# Mutations in a minibinder for ribonuclease VapC

The target was ribonuclease VapC from Brevundimonas.

Target sequence: MIVIDASIMLAWLLPDEDSEAAEPVIVLARTAGAVAPAVFPLEVANAMRTNILRRRIDNAYRDKAISQFERVGVARDLEAFEPEVLAETIRLSDLHGLTIYDAAYLELARRIDCPIGSFDTDLRKAAQAENVPVYPQ

Starting binder: SPSEEKAEKWEKFNELMEDVIKEGAKLAAAKGEGEKAERREELRPAVFRILGVIMSDFASMSDEEKDQAVDKQINDHVVLVPYGQRALAQ

All structures and binding outcomes here were computed, not measured.

1. The first variant changed binder proline 2 to histidine. The proline, at the start of helix 1, rested against target Pro15. Predicted binding was about the same, and the starting design was kept. Histidine made the same contact, suggesting that it did not require proline.

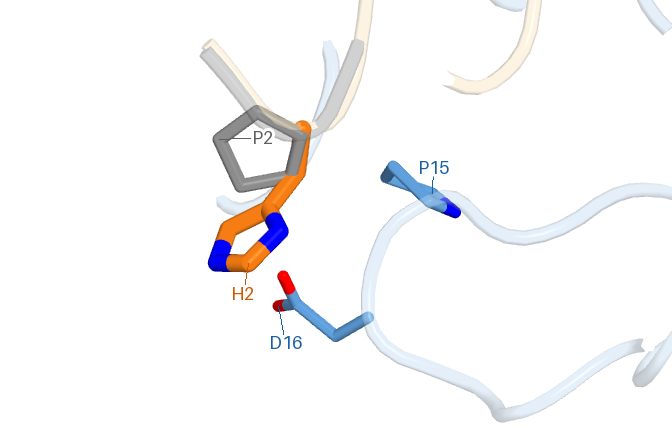
Proline 2 to histidine near Pro15 and Asp16, with the old side chain gray, the new one orange and target residues blue. Dashes in these pictures mark polar contacts in a single prediction; the description keeps to bonds found in a majority of the models.

2. Lysine 9 was changed to threonine and valine 20 to alanine, both in helix 1. The lysine hydrogen-bonded to target Ser19 and formed a salt bridge with Glu23, while the valine grazed Thr31. The variant was predicted to bind worse. The binder shifted, Thr9 lay against target Trp12, and Ala20 made no stable contact. The lost charge pair may have contributed.

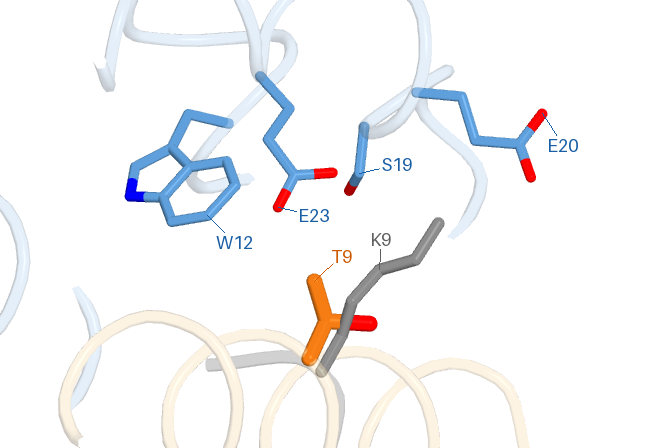
Lysine 9 to threonine, with target Trp12, Ser19 and Glu23.

3. This variant combined methionine 17 to phenylalanine, valine 20 to alanine and arginine 86 to lysine. The methionine packed against target Val27 and Arg30, the valine brushed Thr31, and the loop arginine had no stable partner. Predicted binding was worse. No reliable pose emerged, leaving the cause unresolved.

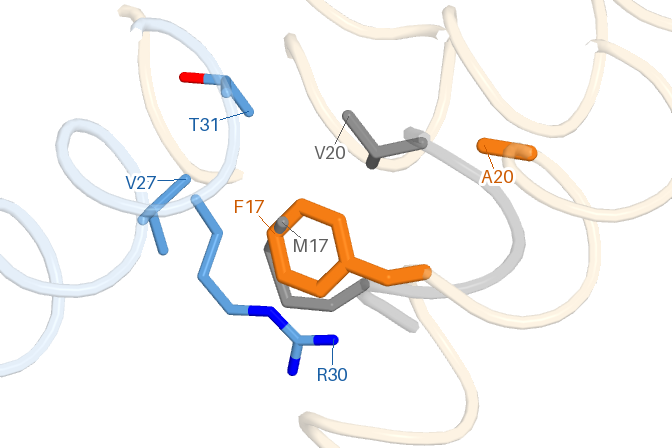
Methionine 17 to phenylalanine and valine 20 to alanine, with target Val27, Arg30 and Thr31.

4. Lysine 6 became isoleucine and tyrosine 83 became methionine. The lysine, in helix 1, hydrogen-bonded to the target backbone at Ala11, Trp12, Leu14 and Glu17, and the loop tyrosine touched Met1. Together they were predicted to bind worse. In a shifted pose, Met83 kept its contact, but Ile6 met only target Tyr61. Isoleucine cannot donate side-chain hydrogen bonds, a likely cost.

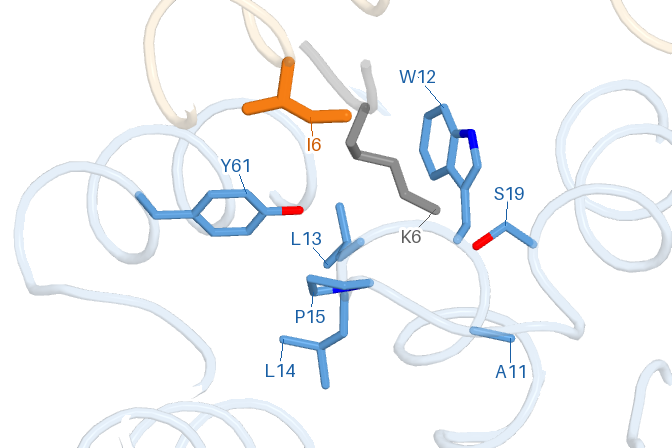
Lysine 6 to isoleucine, with target Ala11, Trp12, Leu14 and Tyr61.

5. Valine 20, lightly touching target Thr31, was changed to histidine. This variant was predicted to bind worse than the best design so far. Its placement was too uncertain for contacts to explain why.

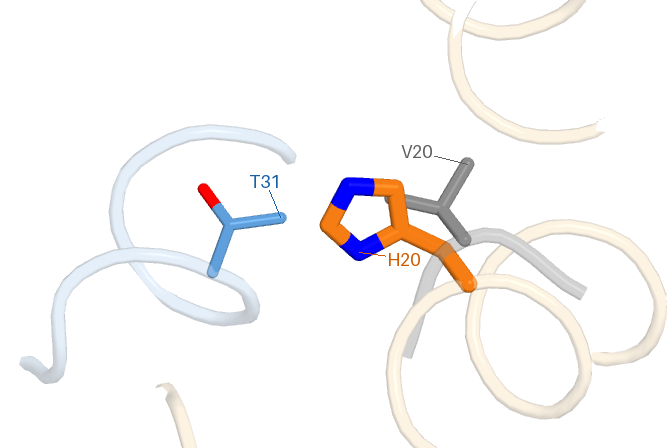
Valine 20 to histidine, with target Thr31.

6. Lysine 6 to leucine was paired with alanine 87 to histidine. The lysine bonded to the target backbone, whereas the loop alanine had no lasting contact. The pair was predicted to bind worse. Leu6 packed against target Pro15 and Tyr61, and His87 skimmed Leu78 and Glu79. Again, nonpolar contact apparently failed to replace the lysine's hydrogen bonds.

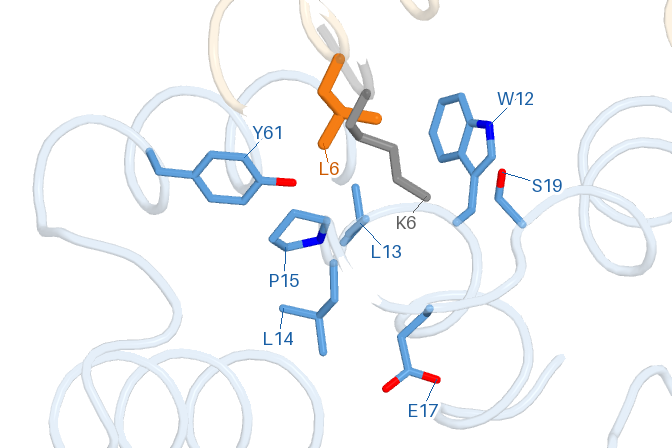
Lysine 6 to leucine, with target Trp12, Leu14, Pro15 and Tyr61.

7. Tryptophan 10 was changed to methionine and isoleucine 54, in helix 2, to tyrosine. The tryptophan lay among target Trp12, Leu13, Tyr61, Lys64, Ala65 and Gln68 and hydrogen-bonded to the Trp12 backbone. The isoleucine touched Glu23, Pro24 and Val27. Predicted binding was far worse, with no dependable pose. Losing the large indole ring was a plausible cause, though neither mutation was tested alone.

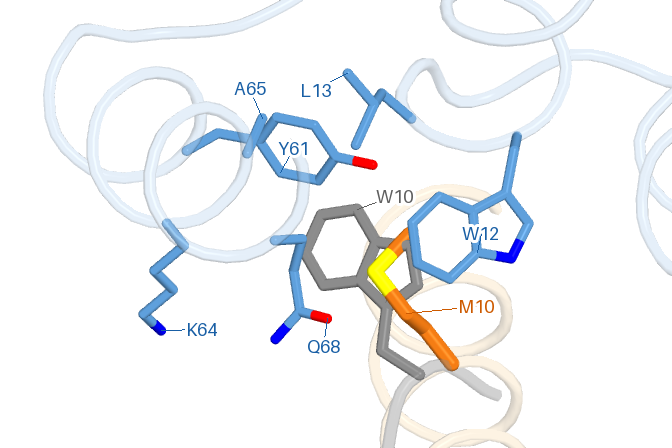
Tryptophan 10 to methionine, with target Trp12, Leu13, Tyr61 and Gln68.

8. Alanine 7 became glutamate, phenylalanine 13 methionine, and glutamine 73 leucine. The alanine had no stable contact, the phenylalanine packed against target Trp12, Ile26 and Val27, and the glutamine, in helix 3, grazed Val27. The variant was predicted to bind better and became the best design so far. Glu7 formed a salt bridge with target Lys64, Met13 retained only Trp12, and Leu73 had no steady partner. The new charge pair may have helped, but its share was not isolated.

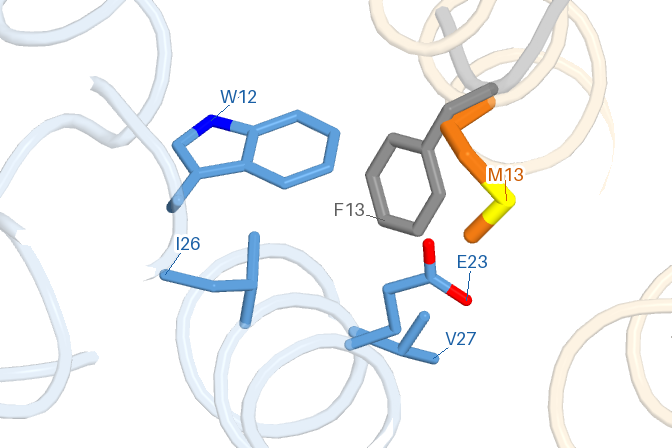
Phenylalanine 13 to methionine, with target Trp12, Ile26 and Val27.

9. Lysine 6, now bonded to the backbone of target Ala11, Trp12 and Leu14, was changed to tyrosine. The result was predicted to bind far worse. Tyr6 bonded to the Leu14 and Asp16 backbone, but the binder moved and its Lys9 lost target Glu23. A single hydroxyl probably could not stand in for an ammonium group serving several carbonyls.

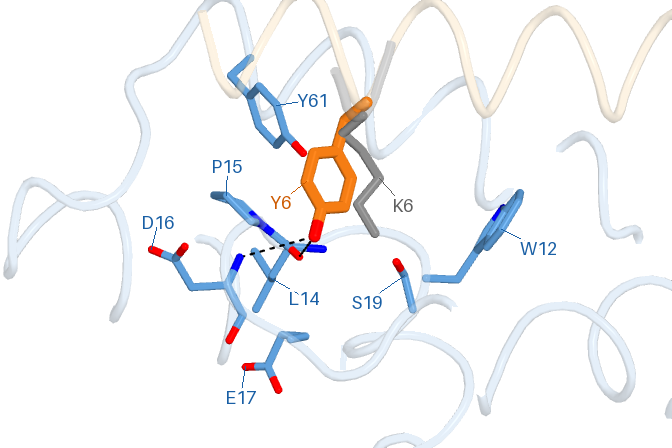
Lysine 6 to tyrosine, with target Trp12, Leu14, Pro15 and Asp16.

10. Methionine 17, which lay against target Trp12, Ile26, Val27 and Arg30, was changed to tyrosine. Predicted binding worsened. Tyr17 hydrogen-bonded to target Thr31 and the Val27 backbone but lacked the Trp12 and Ile26 contacts, and the pose shifted. A flexible chain may fit this surface better than a rigid ring.

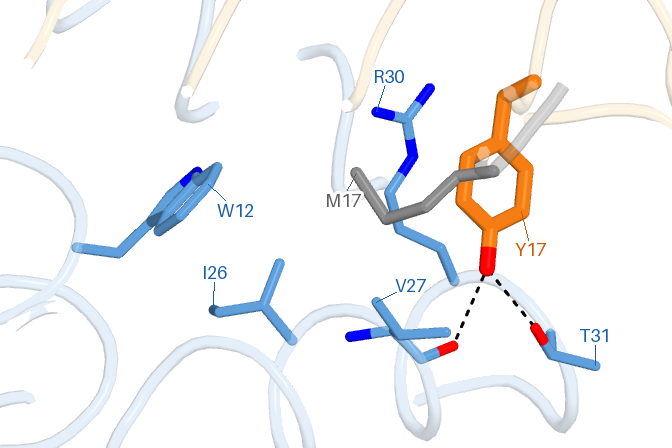
Methionine 17 to tyrosine, with target Trp12, Ile26, Val27 and Thr31.

11. Serine 3 was changed to lysine and valine 79 to threonine. The serine, in helix 1, touched target Tyr61, and the valine, in helix 3, brushed Thr31 and Ala32. Predicted to bind better, this variant became the best design so far. Lys3 lay against target Pro15 and Tyr61 and paired with Asp58, while Thr79 made no stable contact. Binder Ser56 also gained hydrogen bonds to target Glu20, and Leu73 reached Leu28. The lysine's reach may have helped, though the two mutations were not separated.

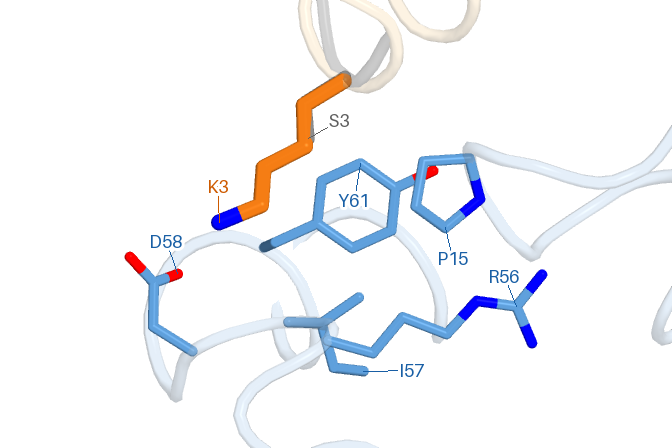
Serine 3 to lysine, with target Pro15, Asp58 and Tyr61.

12. Proline 2 became lysine, lysine 3 isoleucine, and isoleucine 54 alanine. On the target, the proline touched Asp16, the lysine Pro15, Tyr61 and Asp58, and the isoleucine Glu23 and Pro24. The combination was predicted to bind far worse. Lys2 formed a salt bridge with target Asp16, but Ile3 could not pair with Asp58, and Ala54 touched only Val27. The binder shifted, and no single mutation could be blamed.

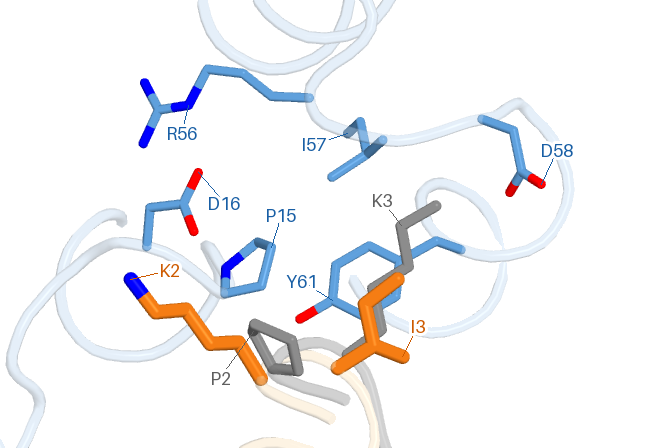
Lysine 3 to isoleucine and proline 2 to lysine, with target Pro15, Asp16, Asp58 and Tyr61.

13. Asparagine 14 in helix 1, which hydrogen-bonded to target Gln68 and touched Arg71, was changed to aspartate. Binding was predicted to be far worse. Asp14 kept the hydrogen bond and formed salt bridges with target Arg30 and Arg71, but the binder shifted and its Lys3, Lys9 and Glu18 lost theirs. The local gain may have pulled the helix out of position.

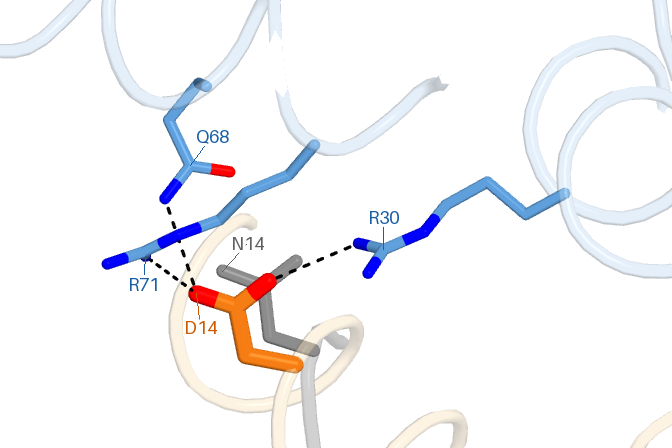
Asparagine 14 to aspartate, with target Arg30, Gln68 and Arg71.

14. Leucine 80 in helix 3 was changed to glutamate. The leucine nestled among target Ile2, Leu28, Ala32 and Pro115, and its backbone bonded to that of Met1. This variant was predicted to bind far worse. The pose changed and Glu80 only grazed Ala32, probably because burying a charge in this nonpolar patch is costly.

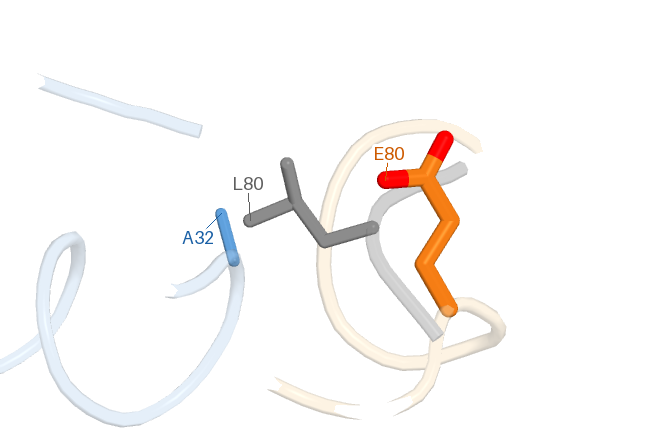
Leucine 80 to glutamate near target Ala32, with the old binder laid onto the new pose.

15. Aspartate 76 in helix 3, which touched target Leu28 and hydrogen-bonded to Tyr135, became phenylalanine. Predicted binding was far worse. Phe76 kept Leu28 but lost Tyr135, and neighbouring binder His77 lost target Ala32. The site may need a small polar residue.

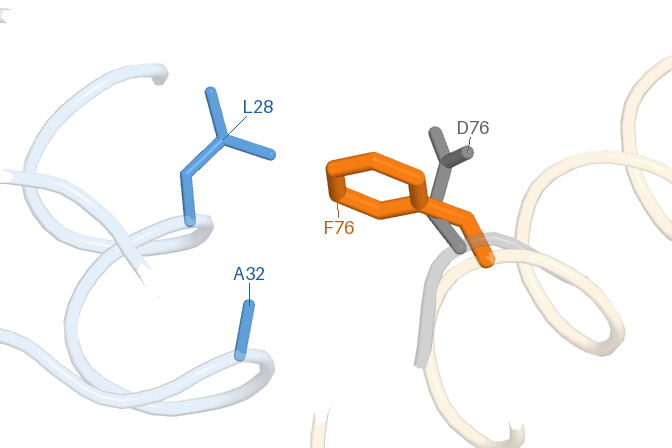
Aspartate 76 to phenylalanine near target Leu28 and Ala32, with the old binder laid onto the new pose.

16. Isoleucine 21, in helix 1, was changed to lysine and isoleucine 54 to arginine. The first packed against target Arg30 and Thr31, the second against Glu23 and Pro24. The variant was predicted to bind worse. In an altered pose, Lys21 had no stable partner, and Arg54 reached target Val27, Leu28 and Thr31. Either long, charged chain may have disturbed the fit.

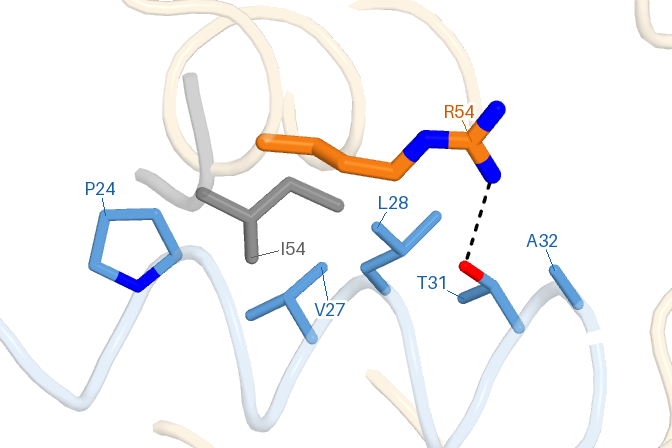
Isoleucine 54 to arginine near target Val27, Leu28 and Thr31, with the old binder laid onto the new pose.

17. Lysine 9, the salt-bridge partner of target Glu23, was changed to glycine. The mutant was predicted to bind far worse. The binder shifted, and Gly9 made only slight contact with target Trp12. Like threonine earlier, glycine removed the charge pair, and it may also have loosened the helix.

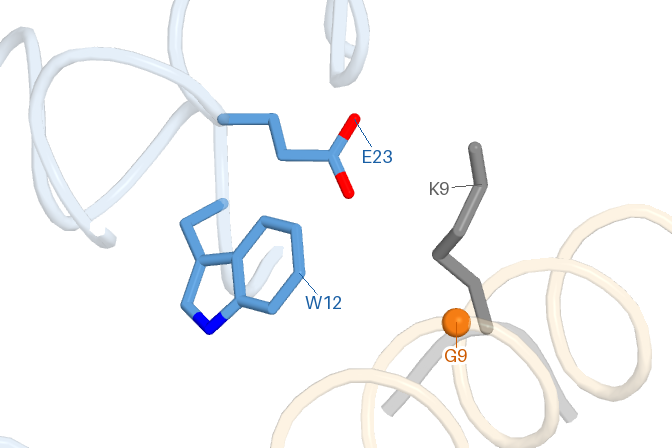
Lysine 9 to glycine, with target Trp12 and Glu23.

18. Histidine 77 in helix 3 was changed to phenylalanine. The histidine hydrogen-bonded to target Thr31 and lay against Thr31 and Ala32. The variant was predicted to bind far better and was adopted. Phe77 covered both residues without the hydrogen bond, suggesting that this patch favored a nonpolar ring. Elsewhere, binder Met13 regained target Val27, while Lys3 and Glu18 lost their salt bridges.

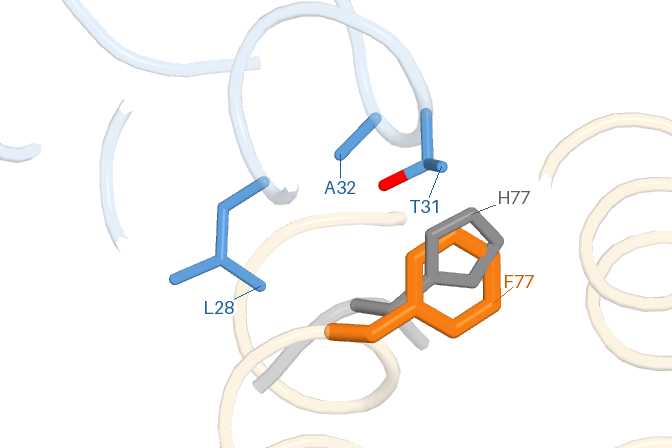
Histidine 77 to phenylalanine, with target Leu28, Thr31 and Ala32.

Variant 18 was the best overall. It carried Lys3, Glu7, Met13, Leu73, Phe77 and Thr79, had a confidently modelled interface, and was predicted to bind far better than the starting design.

Final binder: SPKEEKEEKWEKMNELMEDVIKEGAKLAAAKGEGEKAERREELRPAVFRILGVIMSDFASMSDEEKDQAVDKLINDFVTLVPYGQRALAQ

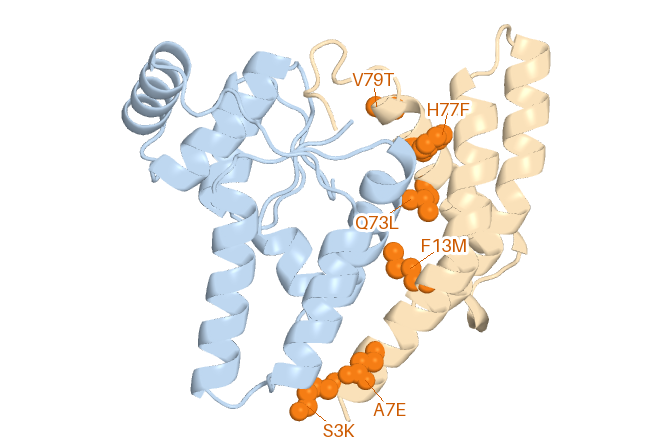
The final complex, with the target pale blue, the binder pale orange and side chains that differ from the start as orange spheres.

On binder helix 1, the predictions favored Lys6 for the target backbone around Trp12, Lys9 for Glu23, neutral Asn14 beside Gln68, and flexible Met17 against Val27 and Arg30. Trp10 made broad contact between target Trp12 and Tyr61, and Val20 met Thr31. Binder Lys3, Glu7 and Ile54 also belonged to the favored interface, although they, like Trp10, were changed only in combinations.

On helix 3, the predictions favored nonpolar Phe77 and Leu80 against the target patch around Leu28, Thr31 and Ala32, with polar Asp76 beside Tyr135. They disfavored replacing the lysines at 6 and 9, bulky rings at 17, 20 and 76, and negative charge at 14 and 80. New salt bridges or hydrogen bonds did not ensure better predicted binding when they displaced existing contacts.